The starting design is a nanobody modelled against dynein light chain, a small eukaryotic protein. The structures and binding effects described here all come from computation, and none is a laboratory result.

Target sequence: MSEELQQESVDITSAALEKFTIEKDIAAQIKKEFDRRHGPTWHVVVGKNFGSYVTHETKHFIYFYVGSLAILIWKS

Starting nanobody: QVQLVESGGGLVQAGGTLKLSCAASGSSLIFKYAAWYRQAPGKQRELVASIRGSGGTKYADSVKGRFTISKDNAENTLYLRMNSLKPEDTAVYYCKALIESYDPPYLYWGQGTQVTVSS

Predicted structure:
Amino acid sequence: MSEELQQESVDITSAALEKFTIEKDIAAQIKKEFDRRHGPTWHVVVGKNFGSYVTHETKHFIYFYVGSLAILIWKS
Amino acid sequence: QVQLVESGGGLVQAGGTLKLSCAASGSSLIFKYAAWYRQAPGKQRELVASIRGSGGTKYADSVKGRFTISKDNAENTLYLRMNSLKPEDTAVYYCKALIESYDPPYLYWGQGTQVTVSS
Repeated sequence: MSEELQQESVDITSAALEKFTIEKDIAAQIKKEFDRRHGPTWHVVVGKNFGSYVTHETKHFIYFYVGSLAILIWKS
Repeated sequence: QVQLVESGGGLVQAGGTLKLSCAASGSSLIFKYAAWYRQAPGKQRELVASIRGSGGTKYADSVKGRFTISKDNAENTLYLRMNSLKPEDTAVYYCKALIESYDPPYLYWGQGTQVTVSS
């Protein structure tokens, strides 16, 4: 994940968490903002307990926690 | 668990200087990304300055040339030096950091420190 995208992931996720509490709404907001800023197609999962197996463009993947909430963002 | 604690806020006259600190508790911490945000009453929180793990920095237009973000990896501390302060800089200032002490990394933020700039 590029450092620029790390910065944006934190900013966009923080804003989404201020506005929404339901995981799917948080994910939708993050995806919409990434698609708007960087073009399609971004994918987002927000949840507490999930496995993932994805294919992504090089350096276009980030996975981090905010409390117990896991945030997964990637571009394919 | 890592905790972020801000300090250095206070009341200052316009044109003055403050230095904010954000200390992270713990050992073996890697800052992937860190930033200062601010929120004035009734306003949305806004990004003020950020610093990448590589050391690259970014600033909001409203603070360019006046504010400087830095970090001290040995002390696990993020700094914001604020010069030429204006009344519109009055806000609660928060640090946020994406820290890799676990895998995957965690986003932490502090409780904030009040900065009040009087004319």

Residues are numbered sequentially along each chain, without an antibody numbering scheme. The nanobody sits across a target helix, which presents residues from Glu3 to Glu18, and a neighbouring strand that includes Tyr63 to Val66. Its CDR3 runs along the strand, making backbone hydrogen bonds to the target's Tyr65, while CDR1, CDR2 and part of the framework meet the helix. Every swap is made in the nanobody, starting from the best design so far, called the template.

## Trial 1: position 107

Q: Leu107 in CDR3 packs against the target's Val10, Phe64 and Val66, and shares a backbone hydrogen bond with its Tyr65. What does Leu107 to Glu do?

A: The variant underperforms in silico and cannot be placed reliably on the target. Burying a charge among these nonpolar side chains is probably costly. Leucine stays.

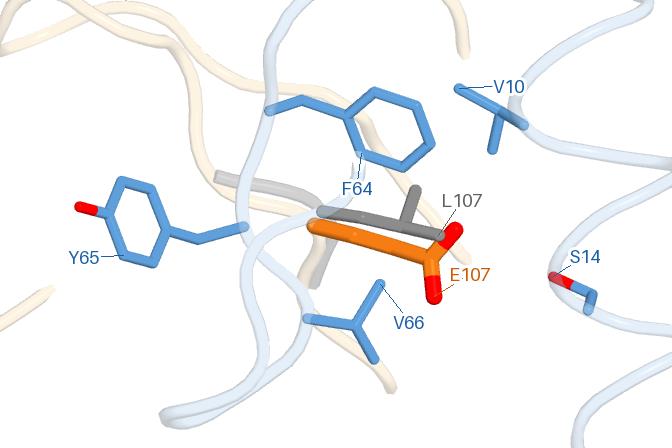
Leu107 to Glu near the target's Val10, Phe64 and Val66, with the old side chain gray, the new one orange and target residues blue. These views use one predicted model apiece and draw its polar contacts as dashes; the text goes by what most predictions agree on, which may be fewer bonds.

## Trial 2: position 53

Q: Gly53 in CDR2 only grazes the target's Glu3. How does Gly53 to Gln fare?

A: Predicted binding is about the same. Glutamine also just brushes Glu3, so the added side chain seems to find little to hold. The template keeps glycine.

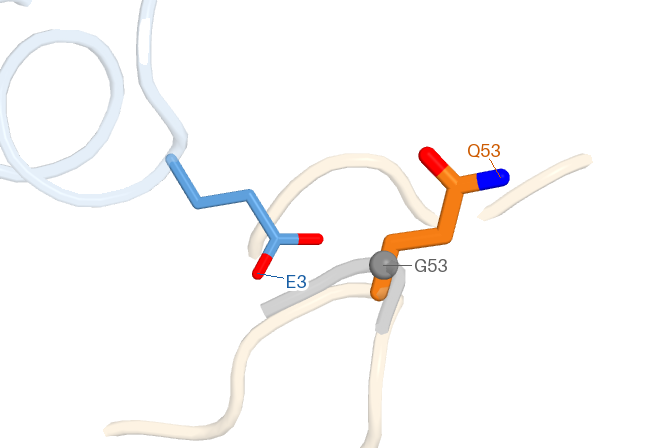
Gly53 to Gln beside the target's Glu3.

## Trial 3: position 106

Q: Tyr106 in CDR3 rests against the target's Tyr65. What follows from Tyr106 to Ile?

A: The two designs perform alike in silico. Isoleucine still packs against Tyr65, suggesting that this contact needs no aromatic ring. The template is unchanged.

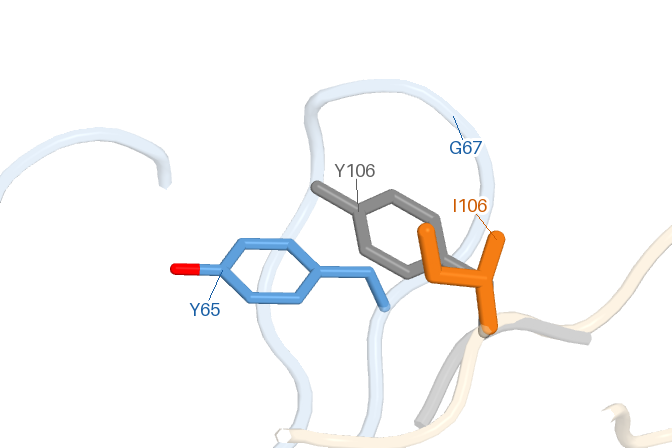
Tyr106 to Ile with the target's Tyr65 and Gly67.

## Trial 4: positions 33 and 107

Q: Tyr33 in CDR1 covers the target's Gln7 and Val10, and Leu107 lies against its Val10, Phe64 and Val66. What if Tyr33 to Asp is combined with Leu107 to Met?

A: The result is a far poorer predicted binder with no dependable pose, and both swaps are dropped. Aspartate replaces a broad ring with a small charge, and methionine may fit less snugly than leucine, but their effects cannot be separated.

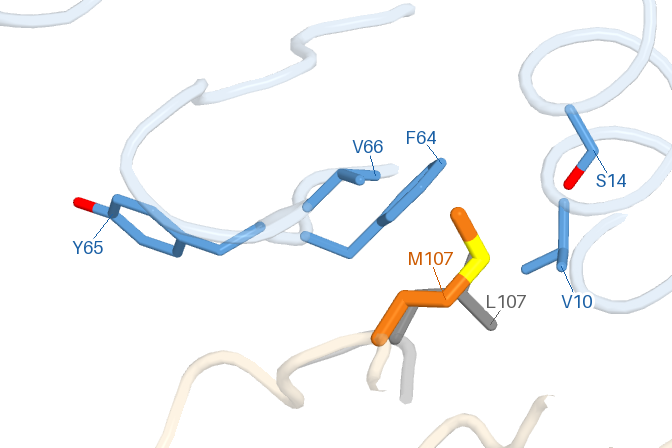
Leu107 to Met near the target's Val10, Phe64 and Val66.

## Trial 5: position 52

Q: Arg52 in CDR2 packs against the target's Glu3 and forms salt bridges with Glu3 and Glu4. What comes of Arg52 to Tyr?

A: This swap is expected to enhance affinity and enters the template. Tyrosine keeps the Glu3 packing and hydrogen-bonds to the target's Gln7, which the nanobody's Leu47 now touches too. The salt bridges go, as does a backbone hydrogen bond between the nanobody's Ser54 and Glu3. Exposed salt bridges compete with water, so a rigid ring with a hydroxyl may be worth more here.

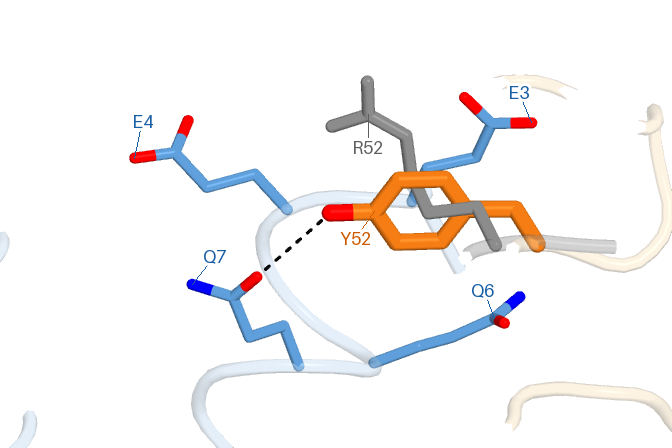
Arg52 to Tyr with the target's Glu3, Glu4, Gln6 and Gln7.

## Trial 6: position 105

Q: Pro105 in CDR3 meets the target's Tyr65 through a backbone hydrogen bond. What is the effect of Pro105 to Gln?

A: It is expected to hurt greatly, and the model no longer settles on a pose. Glutamine may give up proline's rigidity while offering a polar group to a largely nonpolar surface. It is not adopted.

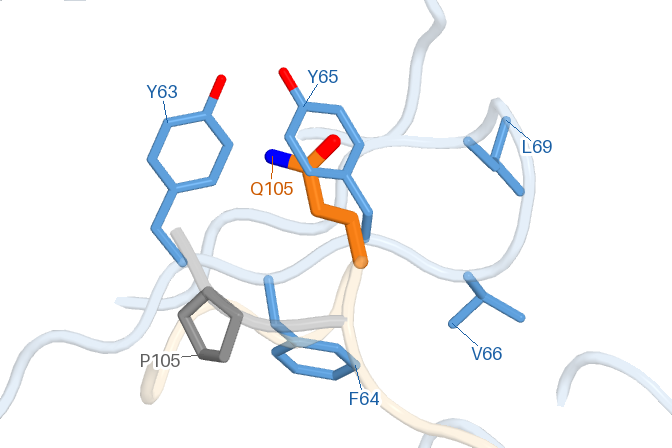
Pro105 to Gln, laid onto the template's pose, near the target's Tyr63, Phe64, Tyr65 and Val66.

## Trial 7: position 105

Q: With that same backbone bond to the target's Tyr65 in place, what does Pro105 to Leu do?

A: Leucine outperforms proline in silico and joins the template. It preserves the bond and packs against the target's Met1, Ile62 and Phe64. The nanobody's Lys96 gains packing with the target's Val10 and Ser14, and Leu98 with Gln6, while Pro104 leaves the target's Tyr63. Leucine probably fills a hydrophobic patch that proline does not reach and glutamine suits poorly.

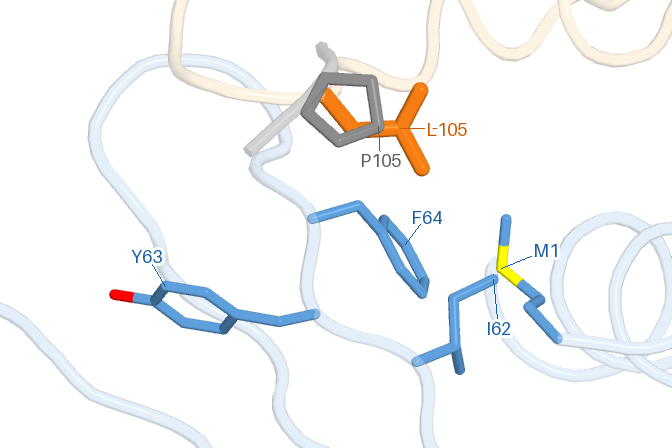
Pro105 to Leu with the target's Met1, Ile62, Tyr63 and Phe64.

## Trial 8: position 106

Q: Tyr106 still leans on the target's Tyr65. How does Tyr106 to Val compare?

A: No clear change in affinity is expected, so tyrosine remains. Valine keeps the Tyr65 contact, although the nanobody loses some packing against the target's Thr13 and Ser14. As with isoleucine, a modest nonpolar side chain appears sufficient.

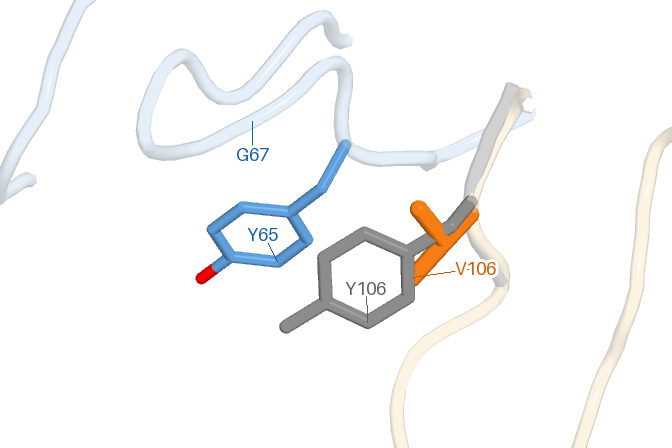
Tyr106 to Val with the target's Tyr65 and Gly67.

## Trial 9: position 33

Q: Tyr33 now spans the target's Gln6, Gln7 and Val10. What happens with Tyr33 to His?

A: The variant is a poorer predicted binder and is set aside. Histidine packs against Gln7 and hydrogen-bonds to it, but misses Gln6 and Val10. The nanobody's Tyr37 gains a bond to Gln7 as Tyr52 loses one, and Lys96 and Leu98 shed some packing. The new bonds apparently cannot replace the larger ring's coverage.

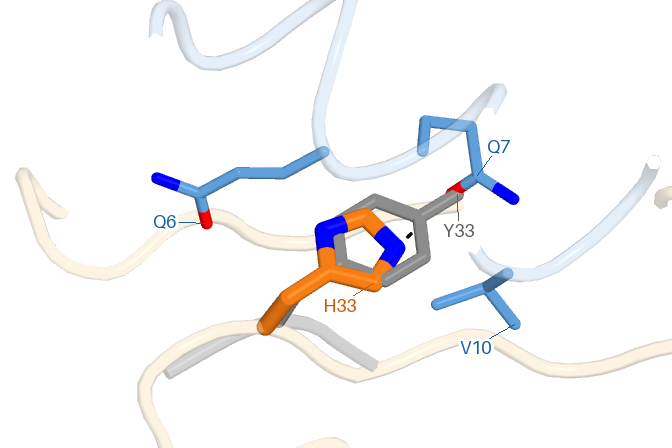
Tyr33 to His with the target's Gln6, Gln7 and Val10.

## Trial 10: positions 52 and 107

Q: Tyr52 touches the target's Glu3 and bonds to its Gln7, while Leu107 contacts its Val10, Thr13, Phe64, Tyr65 and Val66. What about Tyr52 to Gly together with Leu107 to Val?

A: The pair underperforms by a wide margin in silico, leaving no trustworthy pose, and neither swap is kept. Both remove bulk from the interface and could leave gaps, though either might account for most of the loss.

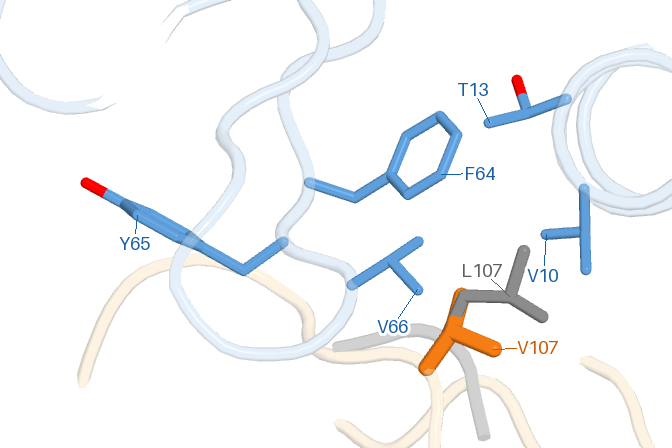
Leu107 to Val near the target's Val10, Thr13, Phe64 and Val66.

## Trial 11: position 104

Q: Pro104 in CDR3 packs against the target's Tyr65. What does Pro104 to Arg bring?

A: The swap is expected to help, and the template takes it on. Arginine also packs against Tyr65, while the nanobody's Trp109 loses contact with the target's Ser14. These contacts do not explain the gain. Arginine may interact favorably with the aromatic ring, or removing proline may let the loop relax.

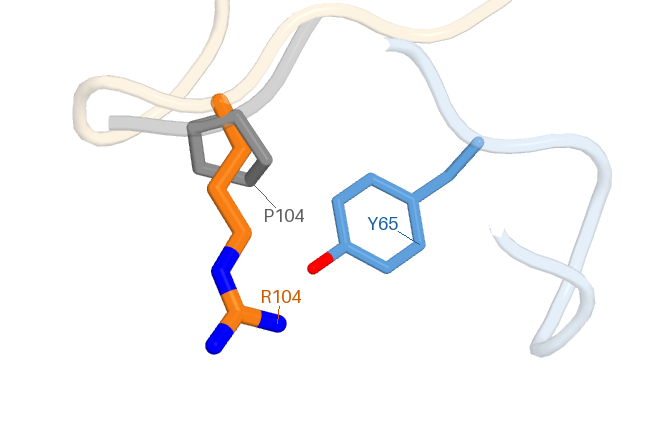
Pro104 to Arg beside the target's Tyr65.

## Trial 12: position 28

Q: Ser28 in CDR1 has no consistent contact with the target. How does Ser28 to Gly turn out?

A: It is essentially neutral in silico. Glycine makes no lasting contact either, as expected for a position away from the interface. Serine is retained.

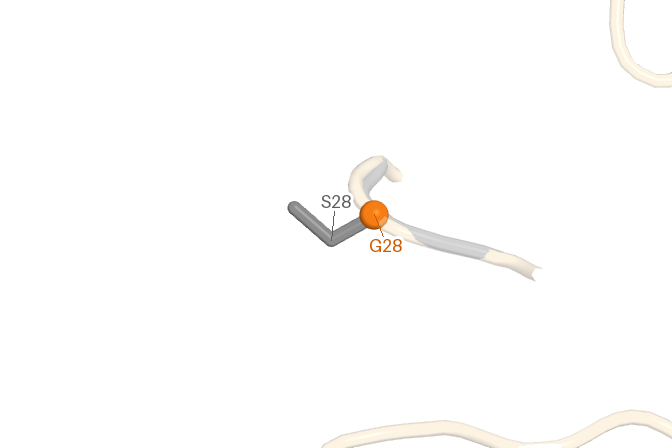
Ser28 to Gly, with no target residue close enough to draw.

## Trial 13: position 54

Q: Ser54 in CDR2 hydrogen-bonds to the target's Glu3. What results from Ser54 to Tyr?

A: Expected affinity holds about level, and the template stays as it is. Tyrosine finds no steady partner, and the nanobody's Ser50 also loses its bond to the target's Gln7. These two bonds probably contribute little.

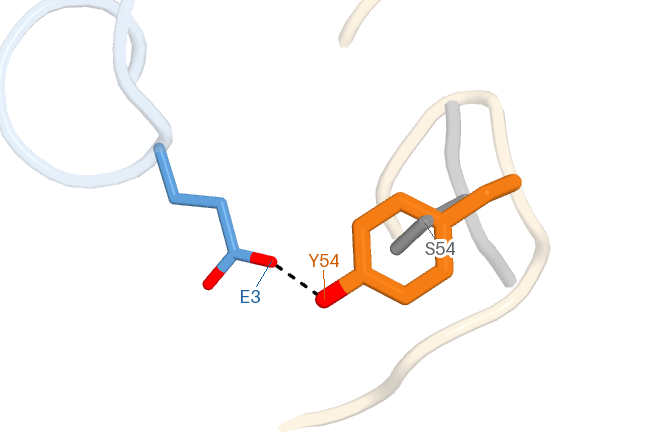
Ser54 to Tyr near the target's Glu3.

## Trial 14: position 33

Q: Tyr33 lies over the target's Gln6, Gln7 and Val10. What does Tyr33 to Gln do?

A: This swap is expected to reduce affinity, so tyrosine stays. Glutamine packs only against Gln7. Elsewhere the nanobody gains backbone hydrogen bonds to the target's Glu3 and Gln6 and packing between Tyr52 and Gln7, but its Tyr37, Leu47 and Lys96 each lose a contact. As with histidine, a smaller polar residue seems to cover too little of the helix.

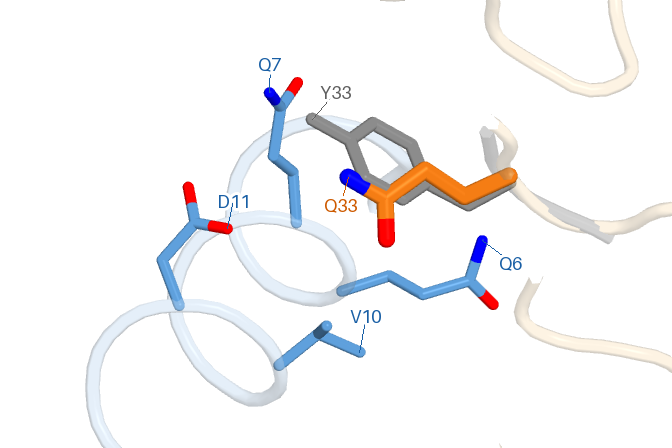
Tyr33 to Gln with the target's Gln6, Gln7, Val10 and Asp11.

## Trial 15: positions 32 and 58

Q: Lys32 in CDR1 skims the target's Gln6, and Lys58 in CDR2 makes no regular contact. What happens with Lys32 to Leu plus Lys58 to Asp?

A: Together they make a better predicted binder, which becomes the template. Leu32 packs against the target's Met1 and Gln6, the nanobody's Trp109 returns to the target's Ser14, and Asp58 has no steady partner. Added packing or the lower net charge could be responsible, and this trial alone cannot tell which.

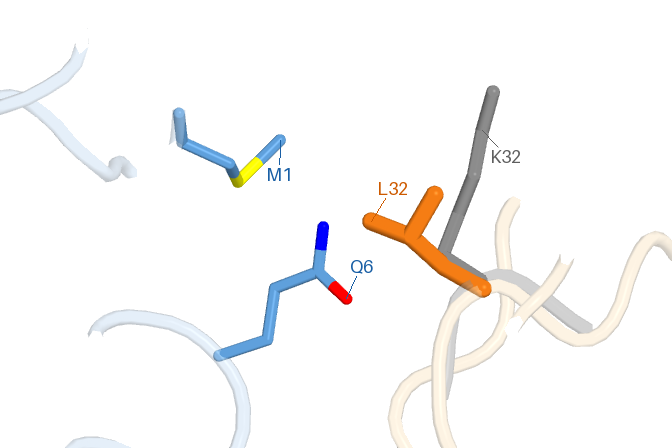
Lys32 to Leu with the target's Met1 and Gln6.

## Trial 16: position 104

Q: Arg104 rests on the target's Tyr65. What does the reversal, Arg104 to Pro, do in this template?

A: It is expected to hurt severely, and no convincing pose emerges. The direction agrees with trial 11, but earlier designs accommodate proline, so its cost seems to depend on the surrounding sequence. Arginine is kept.

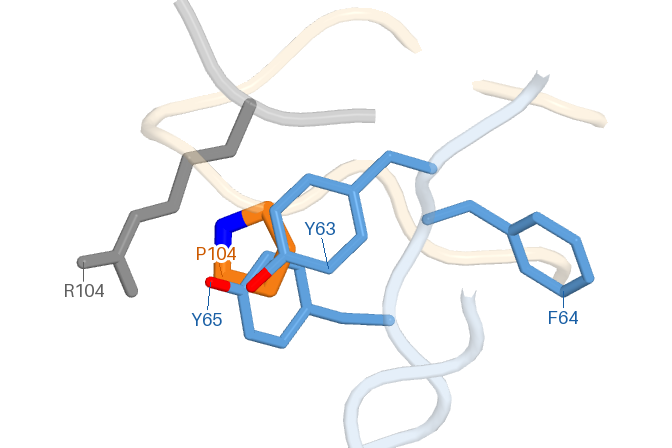
Arg104 to Pro, laid onto the template's pose, near the target's Tyr63, Phe64 and Tyr65.

## Trial 17: position 32

Q: Leu32 packs against the target's Met1 and Gln6. What follows from Leu32 to Lys, with Asp58 left in place?

A: The variant is a comparable predicted binder, and the template keeps leucine. Lysine again only skims Gln6, so leucine's packing appears dispensable. That points to Asp58 as the likelier source of the gain in trial 15, although no direct contact explains it.

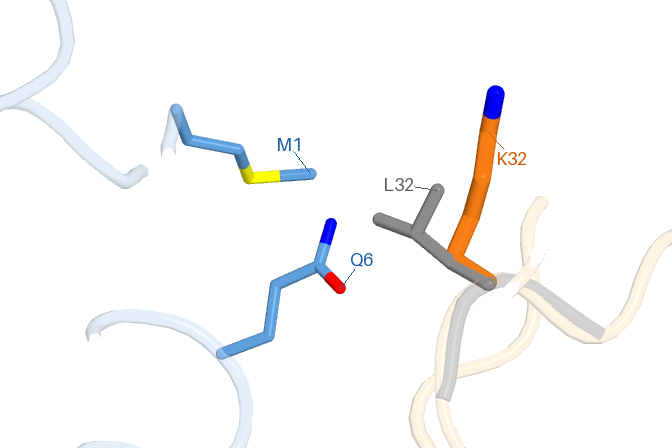
Leu32 to Lys with the target's Met1 and Gln6.

## The resulting design

The best design overall is the template from trial 15. It carries Lys32 to Leu, Arg52 to Tyr, Lys58 to Asp, Pro104 to Arg and Pro105 to Leu. It far outperforms the starting nanobody in silico, and its interface is modelled with confidence.

Final nanobody: QVQLVESGGGLVQAGGTLKLSCAASGSSLIFLYAAWYRQAPGKQRELVASIYGSGGTDYADSVKGRFTISKDNAENTLYLRMNSLKPEDTAVYYCKALIESYDRLYLYWGQGTQVTVSS

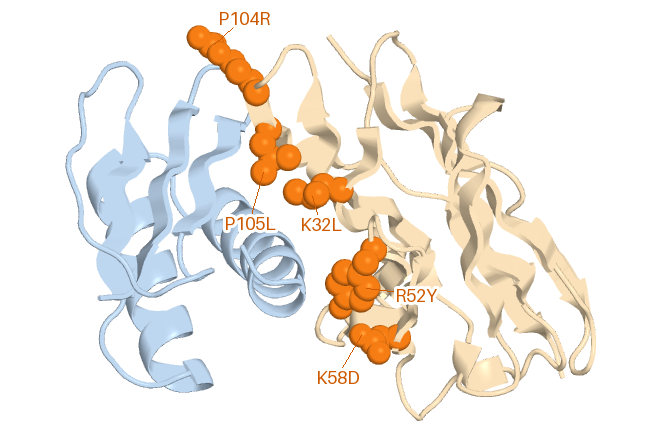
The whole final complex, with the target pale blue, the nanobody pale orange and side chains that differ from the start shown as orange spheres.

## What the target wants

The predictions favor a CDR3 that pairs its backbone with the target's Tyr65 and places hydrophobic side chains between strand and helix. The nanobody's Leu105 covers the target's Met1, Ile62 and Phe64, and Leu107 covers Val10, Thr13, Phe64 and Val66, with Leu98 and Trp109 extending the packing. Beside the target's Tyr65, arginine is preferred to proline at nanobody position 104, while tyrosine, isoleucine and valine all serve at 106.

Along the helix, the predictions favor tyrosines: one at nanobody position 33 to span the target's Gln6, Gln7 and Val10, and one at 52 to pack against Glu3 and bond to Gln7. Asp58 is worth keeping, though its role is unclear. The single swaps tried at nanobody positions 28, 32, 53 and 54 make little difference.

The computed results argue against glutamate at 107, glutamine at 105, smaller polar residues at 33, and shrinking 52 and 107 together. On this surface, well-fitted packing generally appears to matter more than extra polar contacts.